Scientist: The target is a HEPN domain-containing protein from Larkinella, possibly just one domain of it, and the binder is a nanobody. How does the starting design sit?

Target: MFESIRSYFRLNRLAKAIYEAQQNQYPTFVQAAQACHKLIRKTRKDYSIVKHQQDEVYWVVRAKSAKALAQEGHTIL

Starting nanobody: QVQLVESGGALVQPGGSLRLSCAASGFTFPVALMRWYRQAPGKEREWVAGMLSEDGSTSYEDSVKGRFTISRDDARNTVYLQMNSLKPEDTAVYYCNVQSRGQYWGQGTQVTVSS

Predicted starting complex, target first:
């Protein structure tokens, strides 16, 4: 029972992280870095760059989302 | 090889000030984000402040705004965190972080705010 509840919340956080990542994906590190810096300037909040574990895809996401994606095997850059 | 070394952590009374330094050696990467994080005992590491190397734009976690200032000295390849009006809640190990192609972390410097 406790493990099922934890799995539900973990999967929910992951689903939100994937949705966020899909809204901010880039084919190169440089493009992701430029977008990340623009978001930080605009929002005054921290953002991270995450690289997909297999594909050449770079995501720009908030810290909670980056942590969730890293737990699934992606790399925080 | 990039190395980051923090210094300046100390024991200080509430209301005091400290300046932390993060000396970088190796290479300065283009398009970099410089950050300070902190980790209190039993808590997750949390973001404190950031600065874009490109234009010097800064950002702060809400609880430190107006008290902490991130800055840099390009000639010394060093990032600073000026901490004013320190509170017991600021007690933590403070880490320097650089994001470029990958992340680089320092070993941390202890800040203790206690009477």
């Amino acid at each position: 029972m406790f493990e099922s509840i934890r799995s539900y919340f973990r999967l929910n956080r992951l689903a939100k992280a994937i949705y966020e990542a899909q809204q901010n994906q880039y084919p190169t590190f440089v493009q992701a870095a430029q977008a990340c810096h623009k978001l930080i300037r605009k929002t005054r909040k921290d953002y991270s760059i995450v690289k997909h574990q297999q594909d050449e895809v770079y995501w720009v996401v908030r810290a909670k989302s980056a942590k969730a994606l890293a737990q699934e095997g992606h790399t925080i850059l | 090889q990039v190395q980051l070394v923090e210094s300046g952590g100390a024991l200080v009374q509430p209301g005091g000030s400290l300046r932390l330094s993060c000396a970088a050696s190796g290479f300065t990467f283009p398009v970099a984000l410089m950050r300070w994080y902190r980790q209190a005992p039993g808590k997750e590491r949390e973001w404190v402040a950031g600065m874009l190397s490109e234009d010097g734009s800064t950002s702060y976690e809400d609880s430190v705004k107006g008290r902490f200032t991130i800055s840099r000295d390009d000639a010394r390849n060093t990032v600073y965190l000026q901490m004013n009006s320190l509170k017991p809640e600021d007690t933590a190990v403070y880490y320097c972080n650089v994001q470029s192609r990958g992340q680089y972390w320092g070993q941390g410097t202890q800040v203790t705010v206690s009477s």

Colleague: All structures and binding changes here are model predictions, not observations. Numbering runs sequentially along each chain, with no antibody scheme.

Along a target helix, the binder's Val31 rests on Ala33 and His37, Leu33 on Ile40, and Leu52 on His37 and Arg41. The target's Arg41 also meets Ser57 and forms salt bridges with Glu54 and Asp55, all in CDR2. In the following target loop, Asp46 pairs with the binder's Arg35 and Tyr37. CDR3 reaches the target's Phe29 and Leu77.

Scientist: Does a design with p.Asp55Gly and p.Gly102Asn leave binding intact?

Colleague: No, it is predicted to impair binding. The binder's Asp55 pairs with the target's Arg41, while Gly102 in CDR3 only grazes the target's Leu77. Losing the charge is a plausible cause, but the changes come together and the variant has no reliable pose. The starting design remains the template.

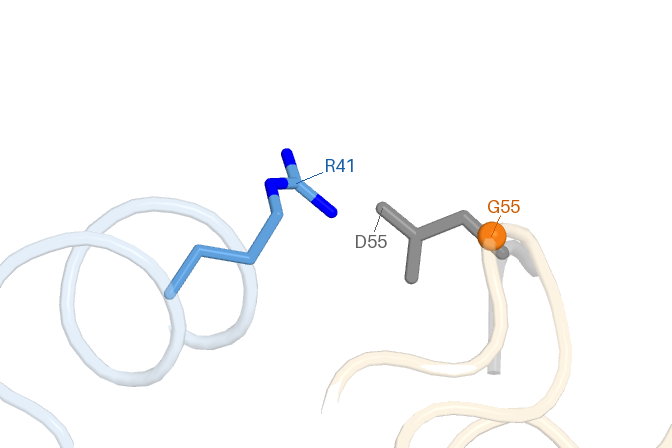
The p.Asp55Gly change, overlaid on the template's pose by the target's Arg41, with the old side chain gray, the new residue orange and the target blue. The close-ups each come from a single predicted structure, whose polar contacts are dashed; the discussion ignores those that don't recur across predictions.

Scientist: Does p.Glu54Asp do anything to binding at all?

Colleague: Yes, it greatly weakens predicted binding. Aspartate keeps the charge but is one carbon shorter, so it may struggle to reach the target's Arg41 in this template. The model cannot place the variant with confidence, so that is an inference.

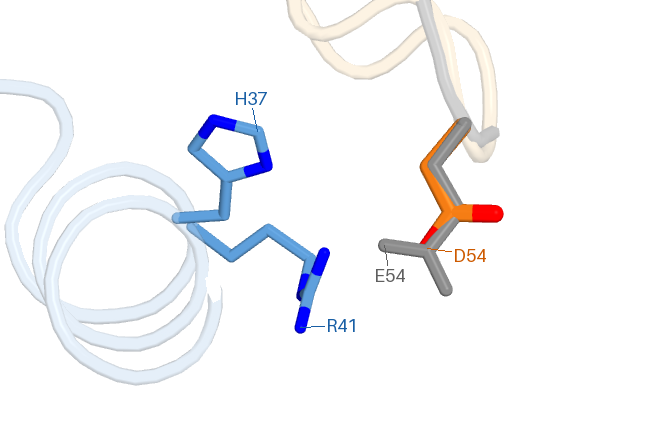
The p.Glu54Asp change on the template's pose, with the target's His37 and Arg41.

Scientist: How is the thermodynamic favourability of binding affected by p.Pro30Gly?

Colleague: It is predicted to go down. Pro30 in CDR1 has no lasting contact with the target and the variant's pose is uncertain, so contacts don't explain this. Swapping rigid proline for flexible glycine may loosen the loop.

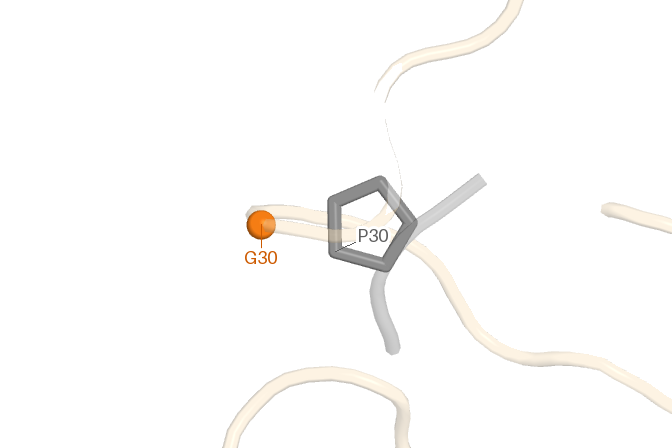
The p.Pro30Gly change, with no target residue near enough to draw.

Scientist: Does binding get worse or better with p.Leu33Glu and p.Ser57Tyr?

Colleague: Much worse, the model predicts, and no dependable pose emerges. The binder's Leu33 lies against the target's Ile40, and Ser57 against Arg41. Burying a carboxylate beside isoleucine could be costly, though I can't separate that from the tyrosine's effect.

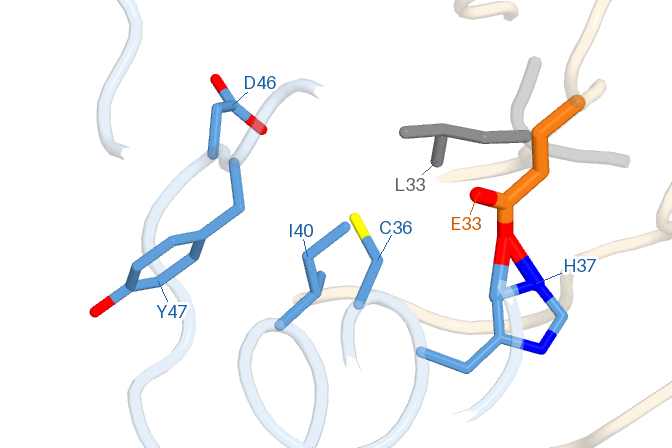
The p.Leu33Glu change amid the target's Cys36, His37, Ile40, Asp46 and Tyr47.

Scientist: Do p.Val31Asn and p.Glu54Gln leave binding intact?

Colleague: No, predicted binding is badly impaired. Asparagine puts a polar group where valine covers the target's Ala33 and His37, and glutamine removes a charge facing Arg41. Either could matter, and the new contacts are unresolved.

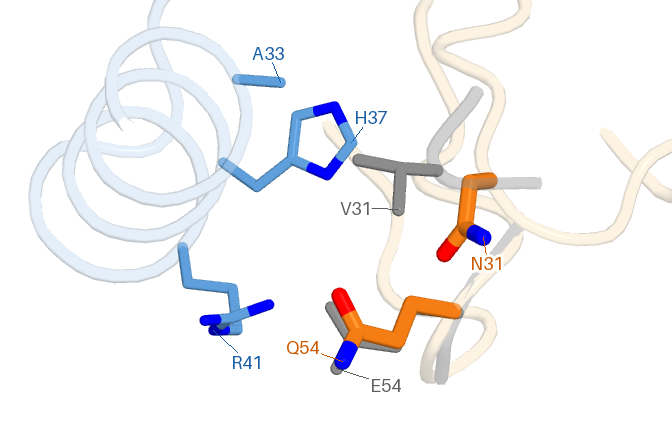
The p.Val31Asn and p.Glu54Gln changes on the template's pose, with the target's Ala33, His37 and Arg41.

Scientist: Does p.Glu54Phe do anything to binding?

Colleague: Yes, it is predicted to weaken it sharply, leaving the pose in doubt. A phenyl ring cannot form glutamate's salt bridge to the target's Arg41, which this template seems to rely on.

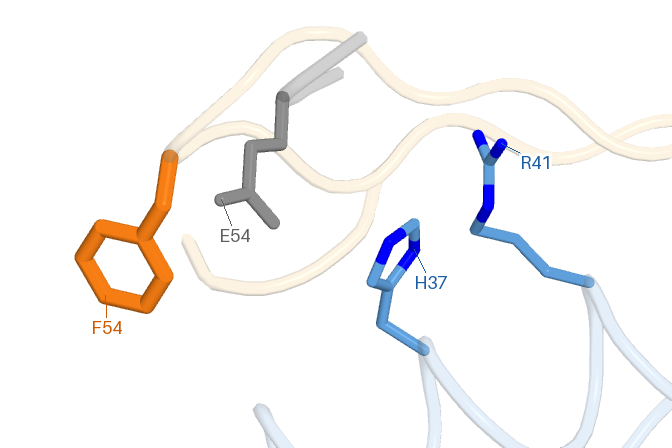
The p.Glu54Phe change near the target's His37 and Arg41.

Scientist: How do p.Leu33Ala and p.Ser100Gln affect the favourability of binding?

Colleague: It goes down in the prediction, with no clear placement. Alanine offers less nonpolar surface to the target's Ile40, while the binder's Ser100 in CDR3 only skims the target's Phe29. I suspect the lost leucine, but neither change is isolated.

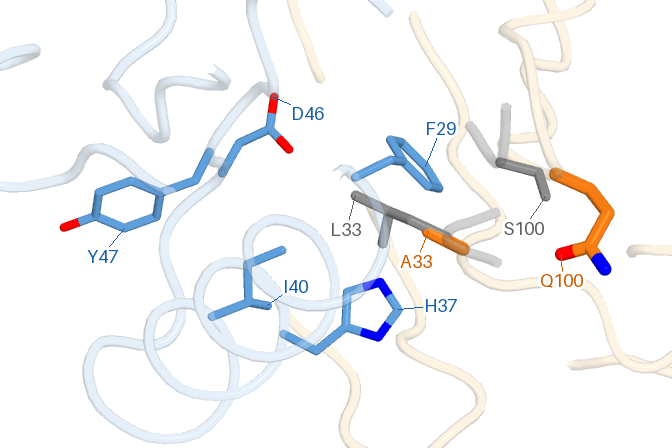
The p.Leu33Ala and p.Ser100Gln changes on the template's pose, with the target's Phe29, His37, Ile40, Asp46 and Tyr47.

Scientist: Is binding worse or better with p.Val31Ile and p.Ser57Ala?

Colleague: Much worse, by prediction. Isoleucine adds a carbon against the target's Ala33 and His37, and alanine drops a hydroxyl beside Arg41. Both are small changes, and without a trustworthy pose the contacts don't explain so large a loss. The template is still the starting design.

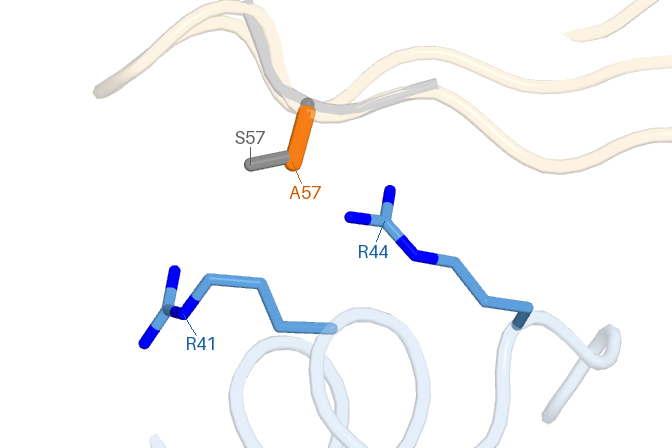
The p.Ser57Ala change on the template's pose, with the target's Arg41 and Arg44.

Scientist: Do p.Leu52Ile and p.Ser57Phe leave binding intact?

Colleague: Yes, and they greatly improve predicted binding. The binder's Ile52 keeps leucine's contacts with the target's His37 and Arg41 and adds Ile40. Where serine meets only Arg41, Phe57 spreads across Ile40, Arg41 and Arg44. Arginine has a hydrocarbon stem and a flat tip, both good partners for a ring, so the pair probably covers this helix more fully. They share the credit, and this design becomes the template.

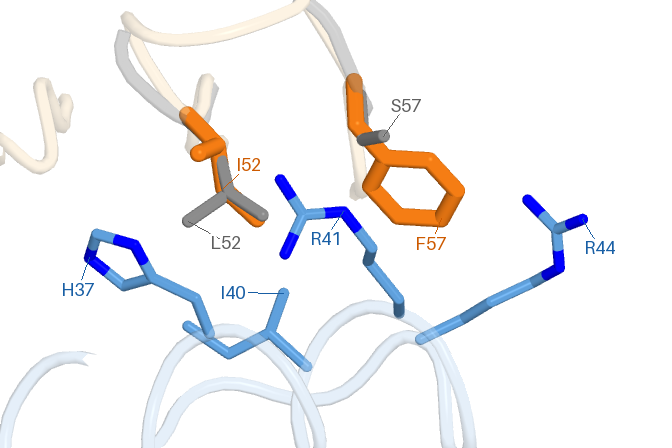
The p.Leu52Ile and p.Ser57Phe changes with the target's His37, Ile40, Arg41 and Arg44.

Scientist: Does p.Glu54Thr do anything to binding?

Colleague: Yes, it weakens it severely in the model, which finds no settled pose. Glu54 still pairs with the target's Arg41 in this template, and short, neutral threonine presumably can't stand in.

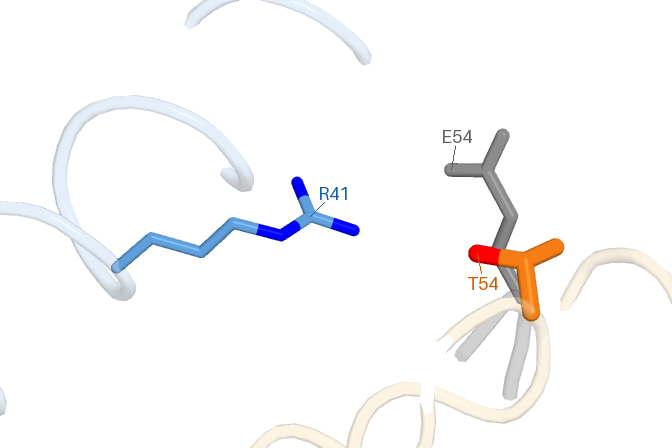
The p.Glu54Thr change on the template's pose, with the target's Arg41.

Scientist: What happens to the favourability of binding with p.Ile52Lys and p.Asp55Phe?

Colleague: It is predicted to fall steeply. Lysine brings positive charge to where isoleucine nestles against the target's His37, Ile40 and Arg41, and phenylalanine removes an acid paired with that arginine. Both look unsuitable, but their effects are entangled and the pose is unreliable.

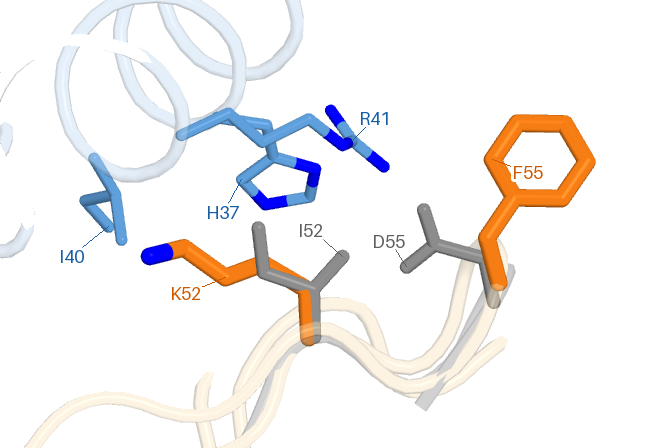
The p.Ile52Lys and p.Asp55Phe changes on the template's pose, with the target's His37, Ile40 and Arg41.

Scientist: Does binding get worse or better with p.Phe57Val?

Colleague: Much worse, the prediction says, and the variant can't be placed firmly. Valine is nonpolar too, but probably too short to span the target's Ile40, Arg41 and Arg44. This suggests the ring's size and shape matter.

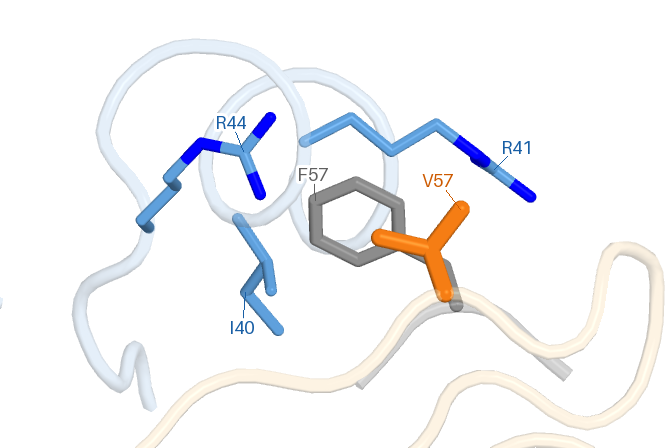
The p.Phe57Val change on the template's pose, with the target's Ile40, Arg41 and Arg44.

Scientist: Does p.Asp55Gly on its own leave binding intact?

Colleague: No, it heavily impairs predicted binding, and the pose is uncertain. This time the loss belongs to the binder's position 55 alone. Glycine gives up the salt bridge to the target's Arg41 and may also make CDR2 floppier.

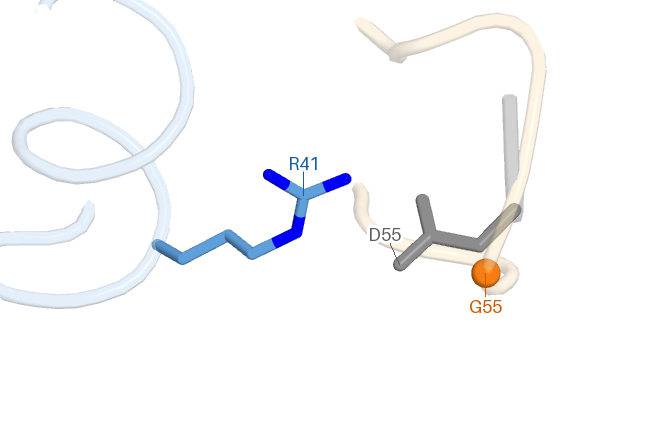
The p.Asp55Gly change on the template's pose, with the target's Arg41.

Scientist: Do p.Gln99Met and p.Gly102Ser do anything to binding?

Colleague: Yes, they are predicted to strengthen it. In CDR3, Gln99 touches the target's Ile49 and Leu77 and hydrogen-bonds to the Leu77 backbone. Methionine lets go of Leu77 but stays on Ile49, in a target strand, where a nonpolar side chain may be the better match. Ser102, like the glycine, only brushes Leu77. Neither change is isolated, and both enter the template.

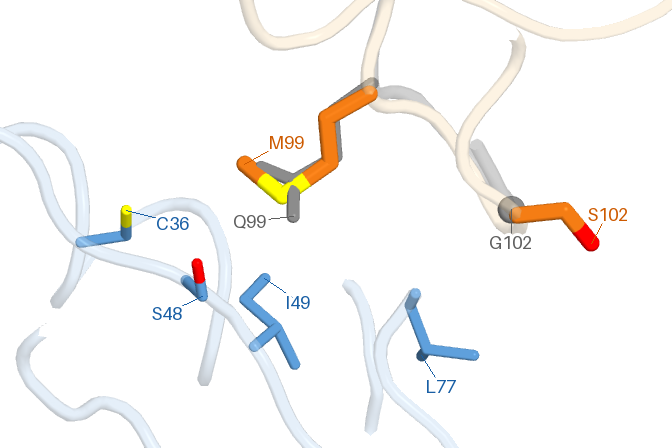
The p.Gln99Met and p.Gly102Ser changes with the target's Cys36, Ser48, Ile49 and Leu77.

Scientist: How is the favourability of binding affected by p.Asp55Asn?

Colleague: It goes far down in the model, with no convincing pose. Asparagine has nearly aspartate's shape without its charge. Taken with the glycine result, that points to the charge facing the target's Arg41 as what counts.

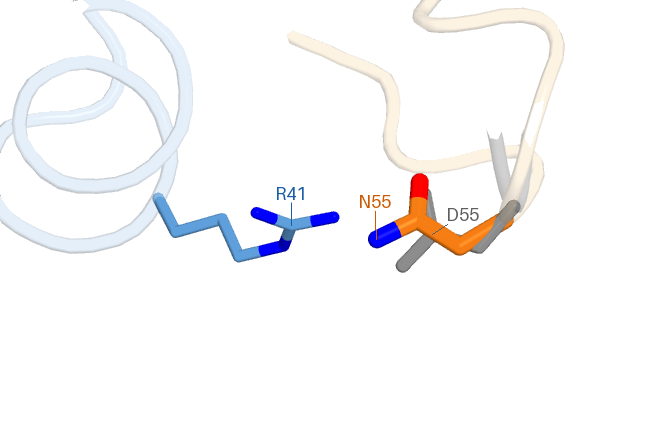
The p.Asp55Asn change on the template's pose, with the target's Arg41.

Scientist: Is binding worse or better with p.Ser59Tyr?

Colleague: Better, according to the prediction. The binder's Ser59 in CDR2 meets only the target's Arg44. Tyrosine lies along Ile40, Arg44, Lys45 and Asp46, and hydrogen-bonds to Asp46. The binder's framework Tyr37 loses its own hydrogen bond to Asp46, but the wider coverage apparently outweighs that. This becomes the template.

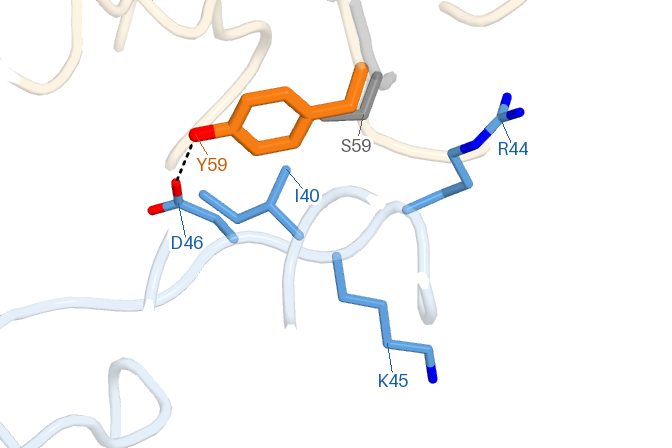
The p.Ser59Tyr change with the target's Ile40, Arg44, Lys45 and Asp46.

Scientist: Does p.Glu54Phe leave binding intact in this template?

Colleague: Yes, predicted binding is essentially untouched. Here Glu54 only grazes the target's His37 and Arg41, and phenylalanine makes no lasting contact. The change that is so costly in the starting design seems harmless once there is no salt bridge to lose. The template keeps glutamate.

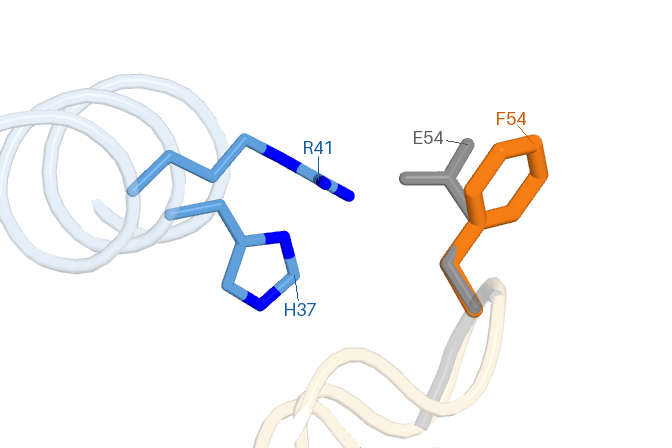
The p.Glu54Phe change beside the target's His37 and Arg41.

Scientist: Which design comes out best overall?

Colleague: The one carrying p.Leu52Ile, p.Ser57Phe, p.Ser59Tyr, p.Gln99Met and p.Gly102Ser. It is predicted to bind far better than the start, and its interface is modelled with confidence.

Final nanobody: QVQLVESGGALVQPGGSLRLSCAASGFTFPVALMRWYRQAPGKEREWVAGMISEDGFTYYEDSVKGRFTISRDDARNTVYLQMNSLKPEDTAVYYCNVMSRSQYWGQGTQVTVSS

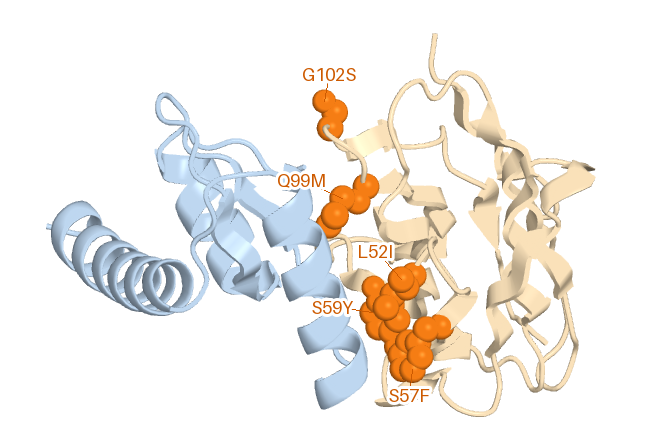
The whole final complex, with the target pale blue, the binder pale orange and side chains that differ from the start as orange spheres.

Scientist: So what does this target want from a binder?

Colleague: The predictions favor broad coverage of the target's Ile40, Arg41 and Arg44, with aliphatic side chains at binder positions 33 and 52, phenylalanine at 57, and a tyrosine at 59 that also hydrogen-bonds to the target's Asp46. They favor an acid at 55 facing Arg41, while glutamate at 54 seems to matter only where it forms its own salt bridge.

In CDR3, they favor Met99 against the target's Ile49, in combination with Ser102. The binder's Arg35 and Glu44 keep salt bridges to the target's Asp46 and Lys67, and Arg101 and Gln103 rest on its Phe29 and Leu77, though no design varies those positions.

The predictions argue against neutralizing the binder's Asp55, shrinking Phe57 or replacing Pro30 with glycine. More tentatively, since the evidence comes from paired changes, they argue against disturbing Val31, trimming Leu33, or putting a charge at 33 or 52.